# Reading a nanobody interface one substitution at a time

The target is the C-terminal region of a TonB protein from *Profundicola chukchiensis*.

Target sequence: MKKFLCLFLISCSIFSMAQVSSKSEDTAPHSVAKKALKPVMKIDFEKEVYFPNQITKMALFPSCTATETLREGFECFNYEMQNLIAEAKEELNFKSTSAEETDITMEYTIKRDGTIENLMVRSGDEAYHKEALRIMQKVVSDINEADEKLTPPMIKNREVNMFMRTVIRL

Starting nanobody sequence: QVQLQESGGGLVQAGGSLRLSCAGSGRSISTYNMAWFRQAPGKEREFVSSIYSATGVPVYRDSVKGRFTIARDNAANAVYLQMNSLKPEDTAVYYCAAHKSGRPYAYWGQGTQVTVSS

In silico complex, binder last:
């Protein structure tokens, strides 16, 4: 039986981010000094971009009203995102090849100001990269131009920037 | 302008079933994401179920999965909530709501009372 990948993709994205994150720490394996004399790196939370496993509250579309847990927040976000993708496909007159679908993984940054930037293709069949970008750029433009922006992702009570991945099935 | 009206509420014994209807008027609801919310006395309104306008994919809060089924009928300009295996904790006023993707819920019905007795 064909499963709805919307929730699975959302869950997989969450779990993938928890592991596939190529941690932005650039010194991890070879930085072993037990008692380092170097000063502690100052983190600029306004510019730093976090992985989803580091946040405590997910970014929310204005319609996401039943999000008491982090998991519910990711589910609602991905629900709205997949619907926006479907609408963009219709508006752009996308025509897929008949029975075979392919997954394109998109990566982007959800910003602390409630906008999305840094959209790129992370993986998938190169033949579909341009179309995936066209669809996702339409979605990102609609989000960024809406009167009400996303509630940004948070660590505790601090608004942060966050990496996000979304799968488009083409 | 879309107007929404719920119906089908009532009193039912625990374990029973009800089917709620949400009739749209003024405009077609076919391009709206439709949802059911509920509010028990003294509690905040909570999400129950939704159905995508573009894909028809339903979503359910965990406590109603397997018991409730949402369905859309665009020809009737309506959305339904089939509620089976009802429990006393399902007692609430049930609201139908509509929104466009990524936007706040713009249209709400007046609600229908569901009361589940033990």

Structures and outcomes alike are computed, not measured: the effect of each sequence change is inferred from how favorably a structure prediction model judges the interface. Residues are numbered sequentially along each chain.

## CDR3, CDR2 and CDR1: positions 104, 52 and 33

The first variant carries P to H at position 104, in CDR3. The predicted binding outcome, with the running best (here the starting design) as the point of comparison, is a large loss. In the starting design, the binder's P104 sits against P62 and E148, both in loops of the target. With H104 the model no longer settles on a reliable placement, so no new contacts can be read. Histidine is larger and more polar than proline, which may suit the contact with the target's P62 poorly. The starting design remains the running best.

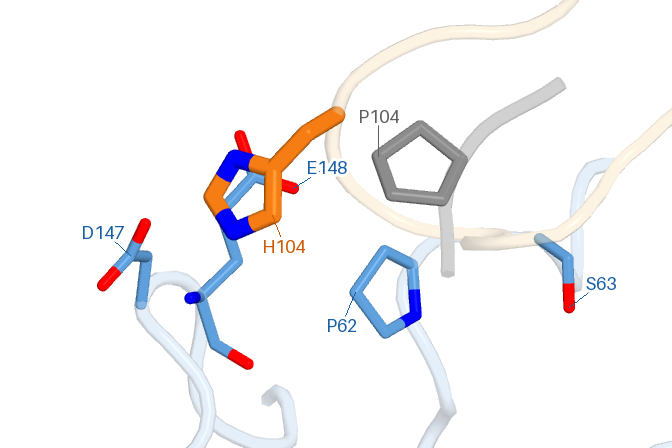
P104H laid onto the earlier design's pose, with the old side chain in gray, the new one in orange and the target's P62, S63, D147 and E148 in blue. These views use one predicted model apiece and draw its polar contacts as dashes; the discussion ignores those that don't recur across predictions.

The next variant is Y to M at position 52, in CDR2. Placed in the running best, it is predicted to shift binding unfavorably, by a plain margin. The binder's Y52 rests on Y79 and N83, two helix residues of the target. Methionine is flexible and has neither an aromatic ring nor a hydroxyl, so it probably cannot replace what tyrosine offers there. The model gives M52 no dependable position, and the substitution is not carried forward.

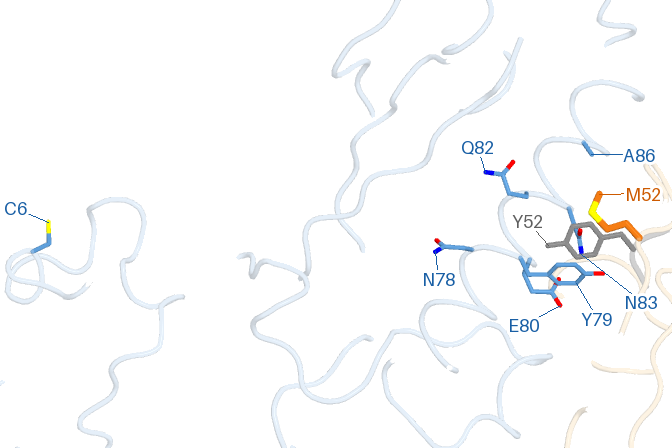
Y52M in close-up, with the target's Y79, E80, Q82, N83 and A86 among the residues drawn.

The following variant is N to D at position 33, in CDR1. In the event of this substitution, affinity for the target will probably decrease, and by a large amount. The binder's N33 makes only slight contact with the target's E80 and N83. Aspartate is close to asparagine in size but carries a negative charge, and repulsion from the acidic E80 is a likely reason for the loss. The interface is no longer modelled with confidence, and N33 stays.

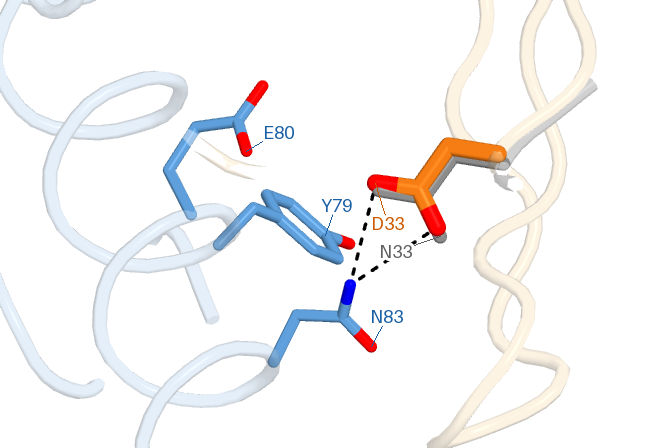
N33D in close-up, with the target's Y79, E80 and N83.

## CDR3: positions 101 and 103

Now S to N at position 101, in CDR3; predicted effect: strongly unfavorable for binding. The binder's S101 is a small residue in a busy place, lying against the target's N83 and L84 and hydrogen-bonding to E87. Asparagine is also polar and able to hydrogen-bond, so its greater bulk is the likelier problem. The model finds no convincing arrangement for N101, and the running best is unchanged.

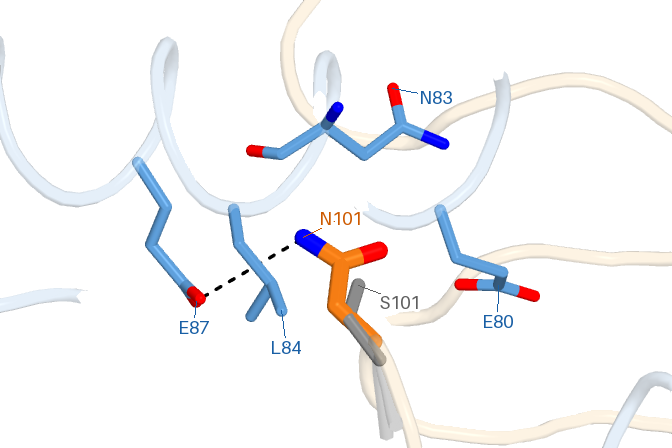
S101N in close-up, with the target's E80, N83, L84 and E87.

Two positions along the same loop, the substitution is R to N at position 103. This is probably a much worse binder. The binder's R103 only grazes the target's P62, S63 and A146, so its contacts do not account for so large a loss. What asparagine certainly removes is arginine's length and positive charge, and one or both may matter here. No trustworthy pose emerges for N103, and R103 is kept.

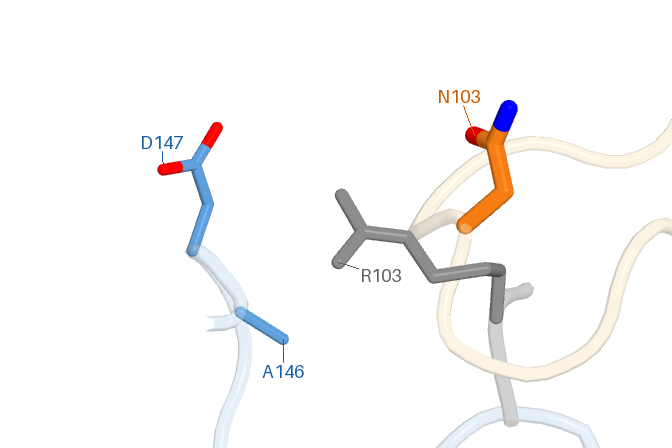
R103N laid onto the earlier design's pose, with the target's A146 and D147.

The same position is then changed from R to H. With this substitution, the predicted hold of the binder on the target loosens greatly. The starting point is the same arginine, with the same faint contacts to P62, S63 and A146. Histidine is shorter than arginine and mostly uncharged at neutral pH, so it too gives up much of what arginine brings. Its placement is left uncertain by the model, and the substitution is dropped.

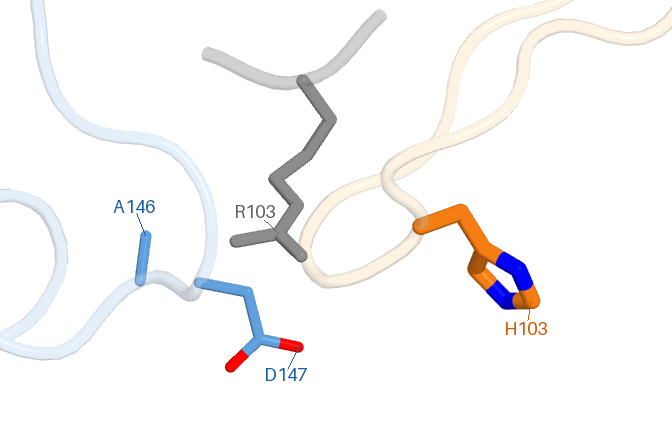
R103H laid onto the earlier design's pose, with the target's A146 and D147.

## CDR1 and CDR3: positions 33 and 103

Position 33 comes up again, this time as N to S. The predicted binding outcome, with the running best as the point of comparison, is a large gain. The new S33 itself does little, lightly touching the target's N83 where N33 had brushed both E80 and N83. The visible changes lie in CDR2: the binder's Y52 now also rests on the target's E80, and its S53 gains hydrogen bonds to N83 and E87. Serine is smaller than asparagine and, unlike aspartate, uncharged, which may let the neighboring loop sit closer. N33S is carried forward, and the design containing it becomes the running best.

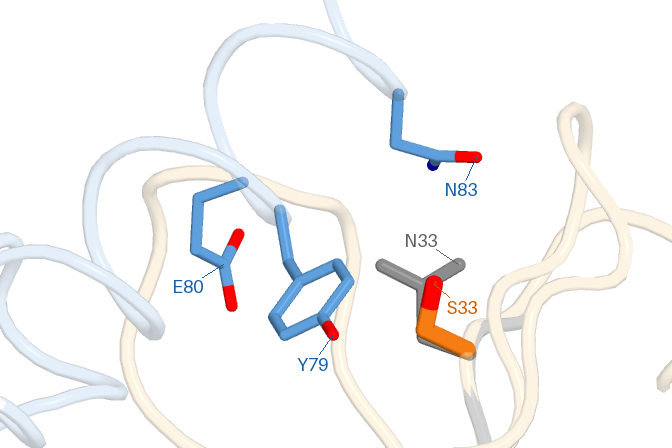
N33S in close-up, with the target's Y79, E80 and N83.

In this new background, the next variant is R to G at position 103. It is predicted to shift binding to the target unfavorably, and strongly so. The arginine's contacts remain faint, now with the target's P62 and S63 only. Glycine has no side chain to offer, so length and charge are both lost, and it also makes the loop more flexible. The model cannot place the altered loop securely, and R103 is retained.

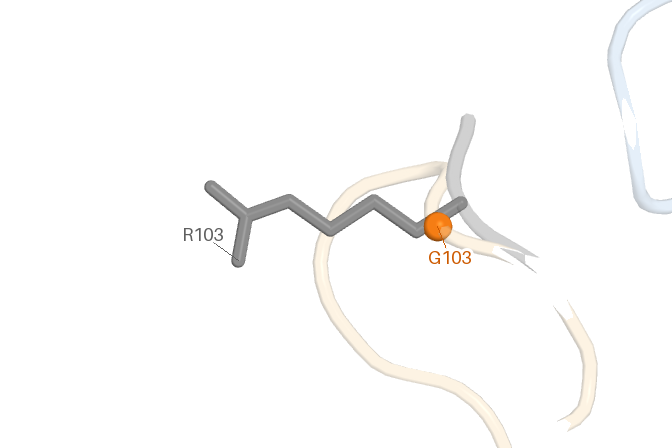
R103G laid onto the earlier design's pose, with no target residue close enough to be drawn.

## CDR2: positions 52 and 58

The next variant is Y to W at position 52. In the event of this substitution, affinity for the target will probably decrease by a wide margin. In the running best, the binder's Y52 lies against the target's Y79, E80 and N83 and hydrogen-bonds to E80. Tryptophan keeps an aromatic surface but is bulkier and lacks tyrosine's hydroxyl, so aromaticity alone seems not to be enough. The modelled interface loses its certainty, and Y52 stays.

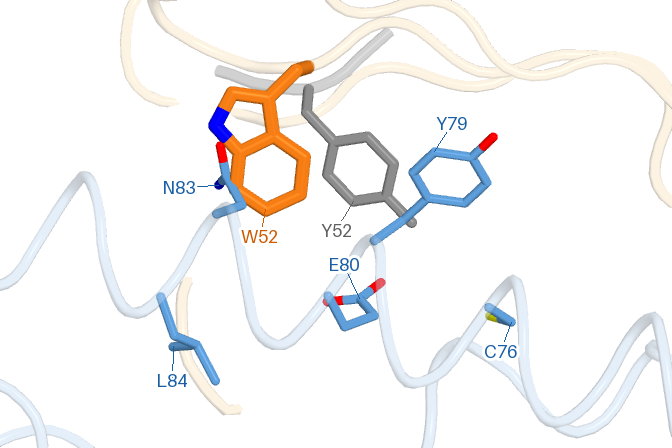
Y52W laid onto the earlier design's pose, with the target's C76, Y79, E80, N83 and L84.

Further along CDR2, the substitution is P to L at position 58; predicted effect: favorable for binding, by a plain margin. Neither the old proline nor the new leucine keeps any steady contact with the target, so the contacts do not explain the result. Leucine lacks the ring that restricts proline's backbone, and an indirect effect on the loop is possible but not shown. P58L is carried forward, joining N33S in the running best.

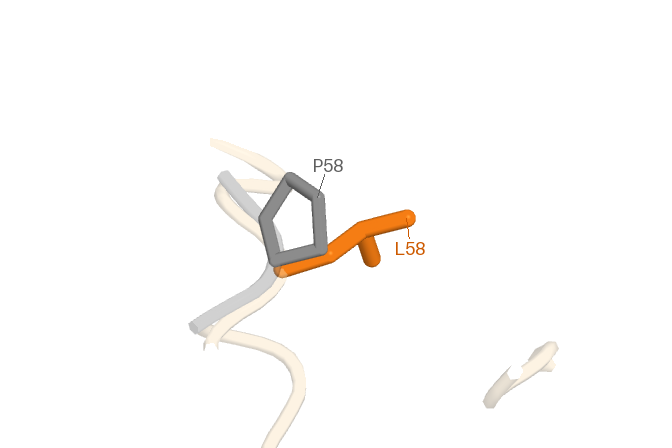
P58L in close-up, with no target residue close enough to be drawn.

## CDR3 and CDR2 in the updated background

Position 104 returns with P to Y. This is probably a much worse binder. The binder's P104 still sits against the target's P62 and E148. Tyrosine is aromatic and might have been expected to pair well with a proline, but it is far larger than the residue it replaces. Histidine was larger too, so limited room is an inference that fits both variants. No firm pose is obtained for Y104, and P104 remains.

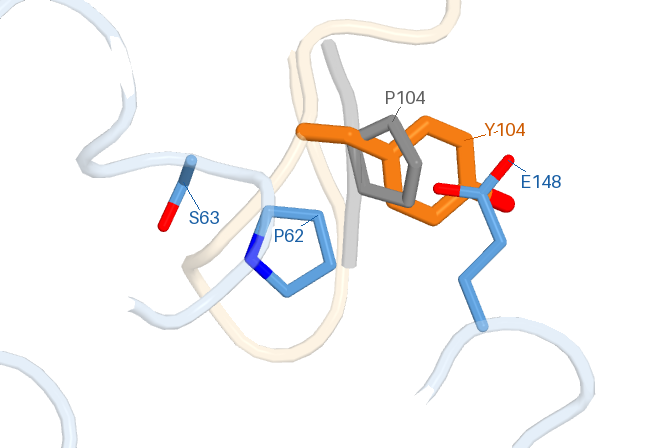
P104Y laid onto the earlier design's pose, with the target's P62, S63 and E148.

Y to W at position 52 is now repeated, with L58 present. With this substitution, the predicted hold of the binder on the target loosens greatly. Y52 has the same partners as before: contact with the target's Y79, E80 and N83, and a hydrogen bond to E80. The change at position 58 does not make tryptophan acceptable, and its size and missing hydroxyl remain the plausible objections. Again the model commits to no clear placement, and the running best stands.

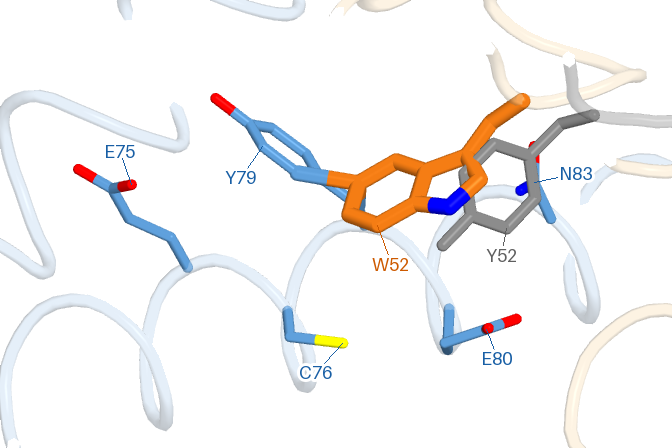
Y52W in the background containing L58, with the target's E75, C76, Y79, E80 and N83.

S to N at position 101 is also repeated in the updated background. The predicted binding outcome, with the running best as the point of comparison, is a large loss. The binder's S101 now hydrogen-bonds to both N83 and E87 of the target and lies against L84. As before, asparagine keeps the polarity but adds bulk, which probably disturbs a close fit. N101 has no well-defined pose, and the serine is kept.

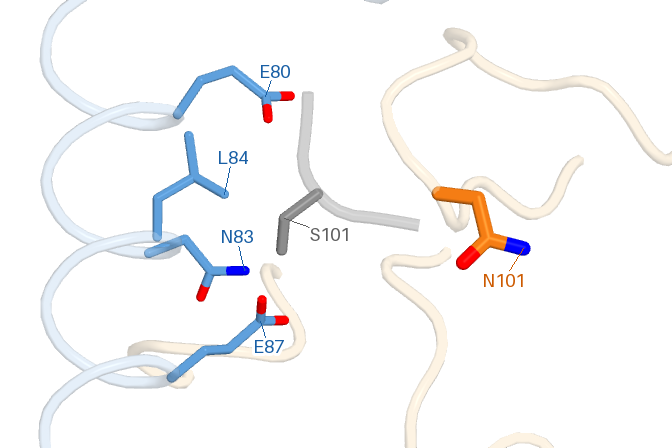
S101N in the updated background, laid onto the earlier design's pose, with the target's E80, N83, L84 and E87.

At position 103, the substitution is R to D. Placed in the running best, it is predicted to shift binding strongly in the unfavorable direction. Arginine's contacts with the target's P62, S63 and A146 are still slight and still do not explain the size of the effect. Aspartate is short and reverses the charge; like asparagine, histidine and glycine, it lacks arginine's long, positively charged side chain. The model's confidence in the interface is lost, and R103 stays.

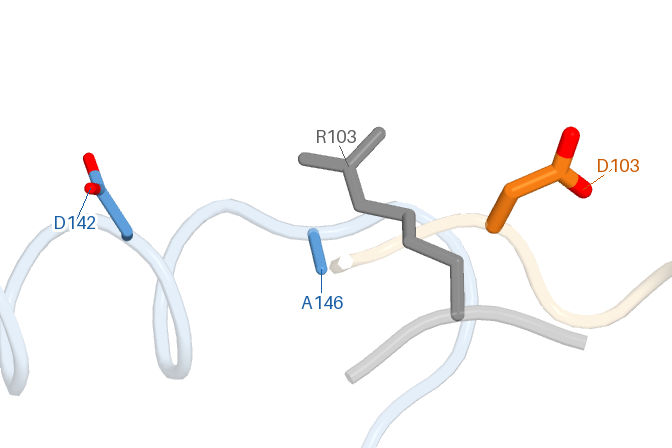
R103D laid onto the earlier design's pose, with the target's D142 and A146.

Next to it, the substitution is G to F at position 102. In the event of this change, affinity for the target will probably decrease greatly. The binder's G102 hydrogen-bonds through its backbone to the target's E80. Phenylalanine has a backbone too, but it adds a large aromatic side chain where there was none, and this probably prevents the loop from lying as it did. No reliable pose results, and G102 is kept.

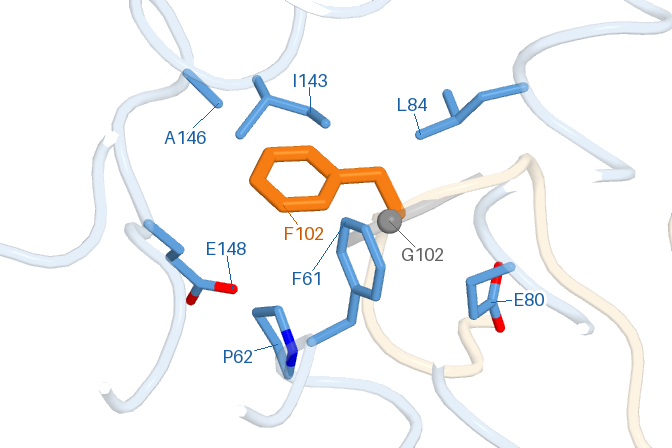
G102F in close-up, with the target's F61, P62, E80, L84, I143, A146 and E148.

## The complete interface

The overall best is the starting nanobody with two substitutions, N33S and P58L. It is predicted to be far better than the starting design, and its interface is modelled with confidence.

Final sequence: QVQLQESGGGLVQAGGSLRLSCAGSGRSISTYSMAWFRQAPGKEREFVSSIYSATGVLVYRDSVKGRFTIARDNAANAVYLQMNSLKPEDTAVYYCAAHKSGRPYAYWGQGTQVTVSS

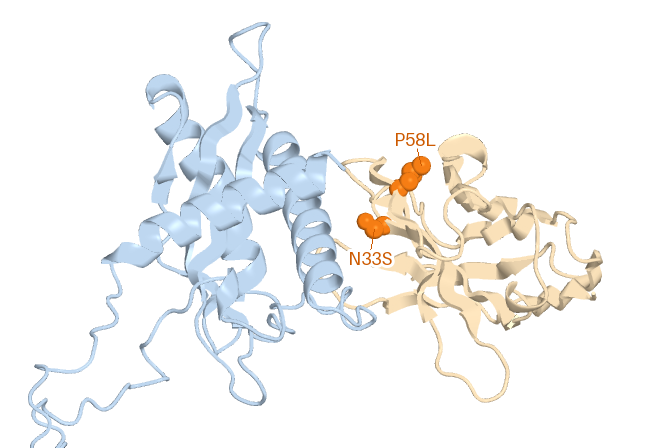
The whole final complex, with the target in pale blue, the binder in pale orange and the side chains at positions 33 and 58 as orange spheres.

## What this target wants from a binder

The predictions favor a binder that lays CDR2 and CDR3 along the target's helix residues from Y79 to E87, while the end of CDR3 reaches the loop residues P62, S63 and E148.

In CDR2, position 52 favors tyrosine, with both its ring and its hydroxyl; methionine and tryptophan each fall short. S53, hydrogen-bonded to N83 and E87, looks valuable, though no variant tests it directly. Leucine is favored over proline at position 58, for reasons the contacts leave open.

In CDR1, position 33 favors a small, uncharged side chain. Serine does better than asparagine, and aspartate, facing the acidic E80, is best avoided.

In CDR3, position 101 favors a small polar residue, position 102 favors glycine, and position 104 favors compact proline over larger rings. Position 103 favors arginine over all four replacements tried. Its long, positive side chain is the common factor, but its faint contacts leave the reason uncertain, and lysine, the closest test of charge, remains untried.

The general caution is against adding bulk where CDR3 meets the helix, and against negative charge near E80. In these predictions, the larger of the two gains comes from trimming a side chain at the edge of the interface, while the residues at its center are left intact.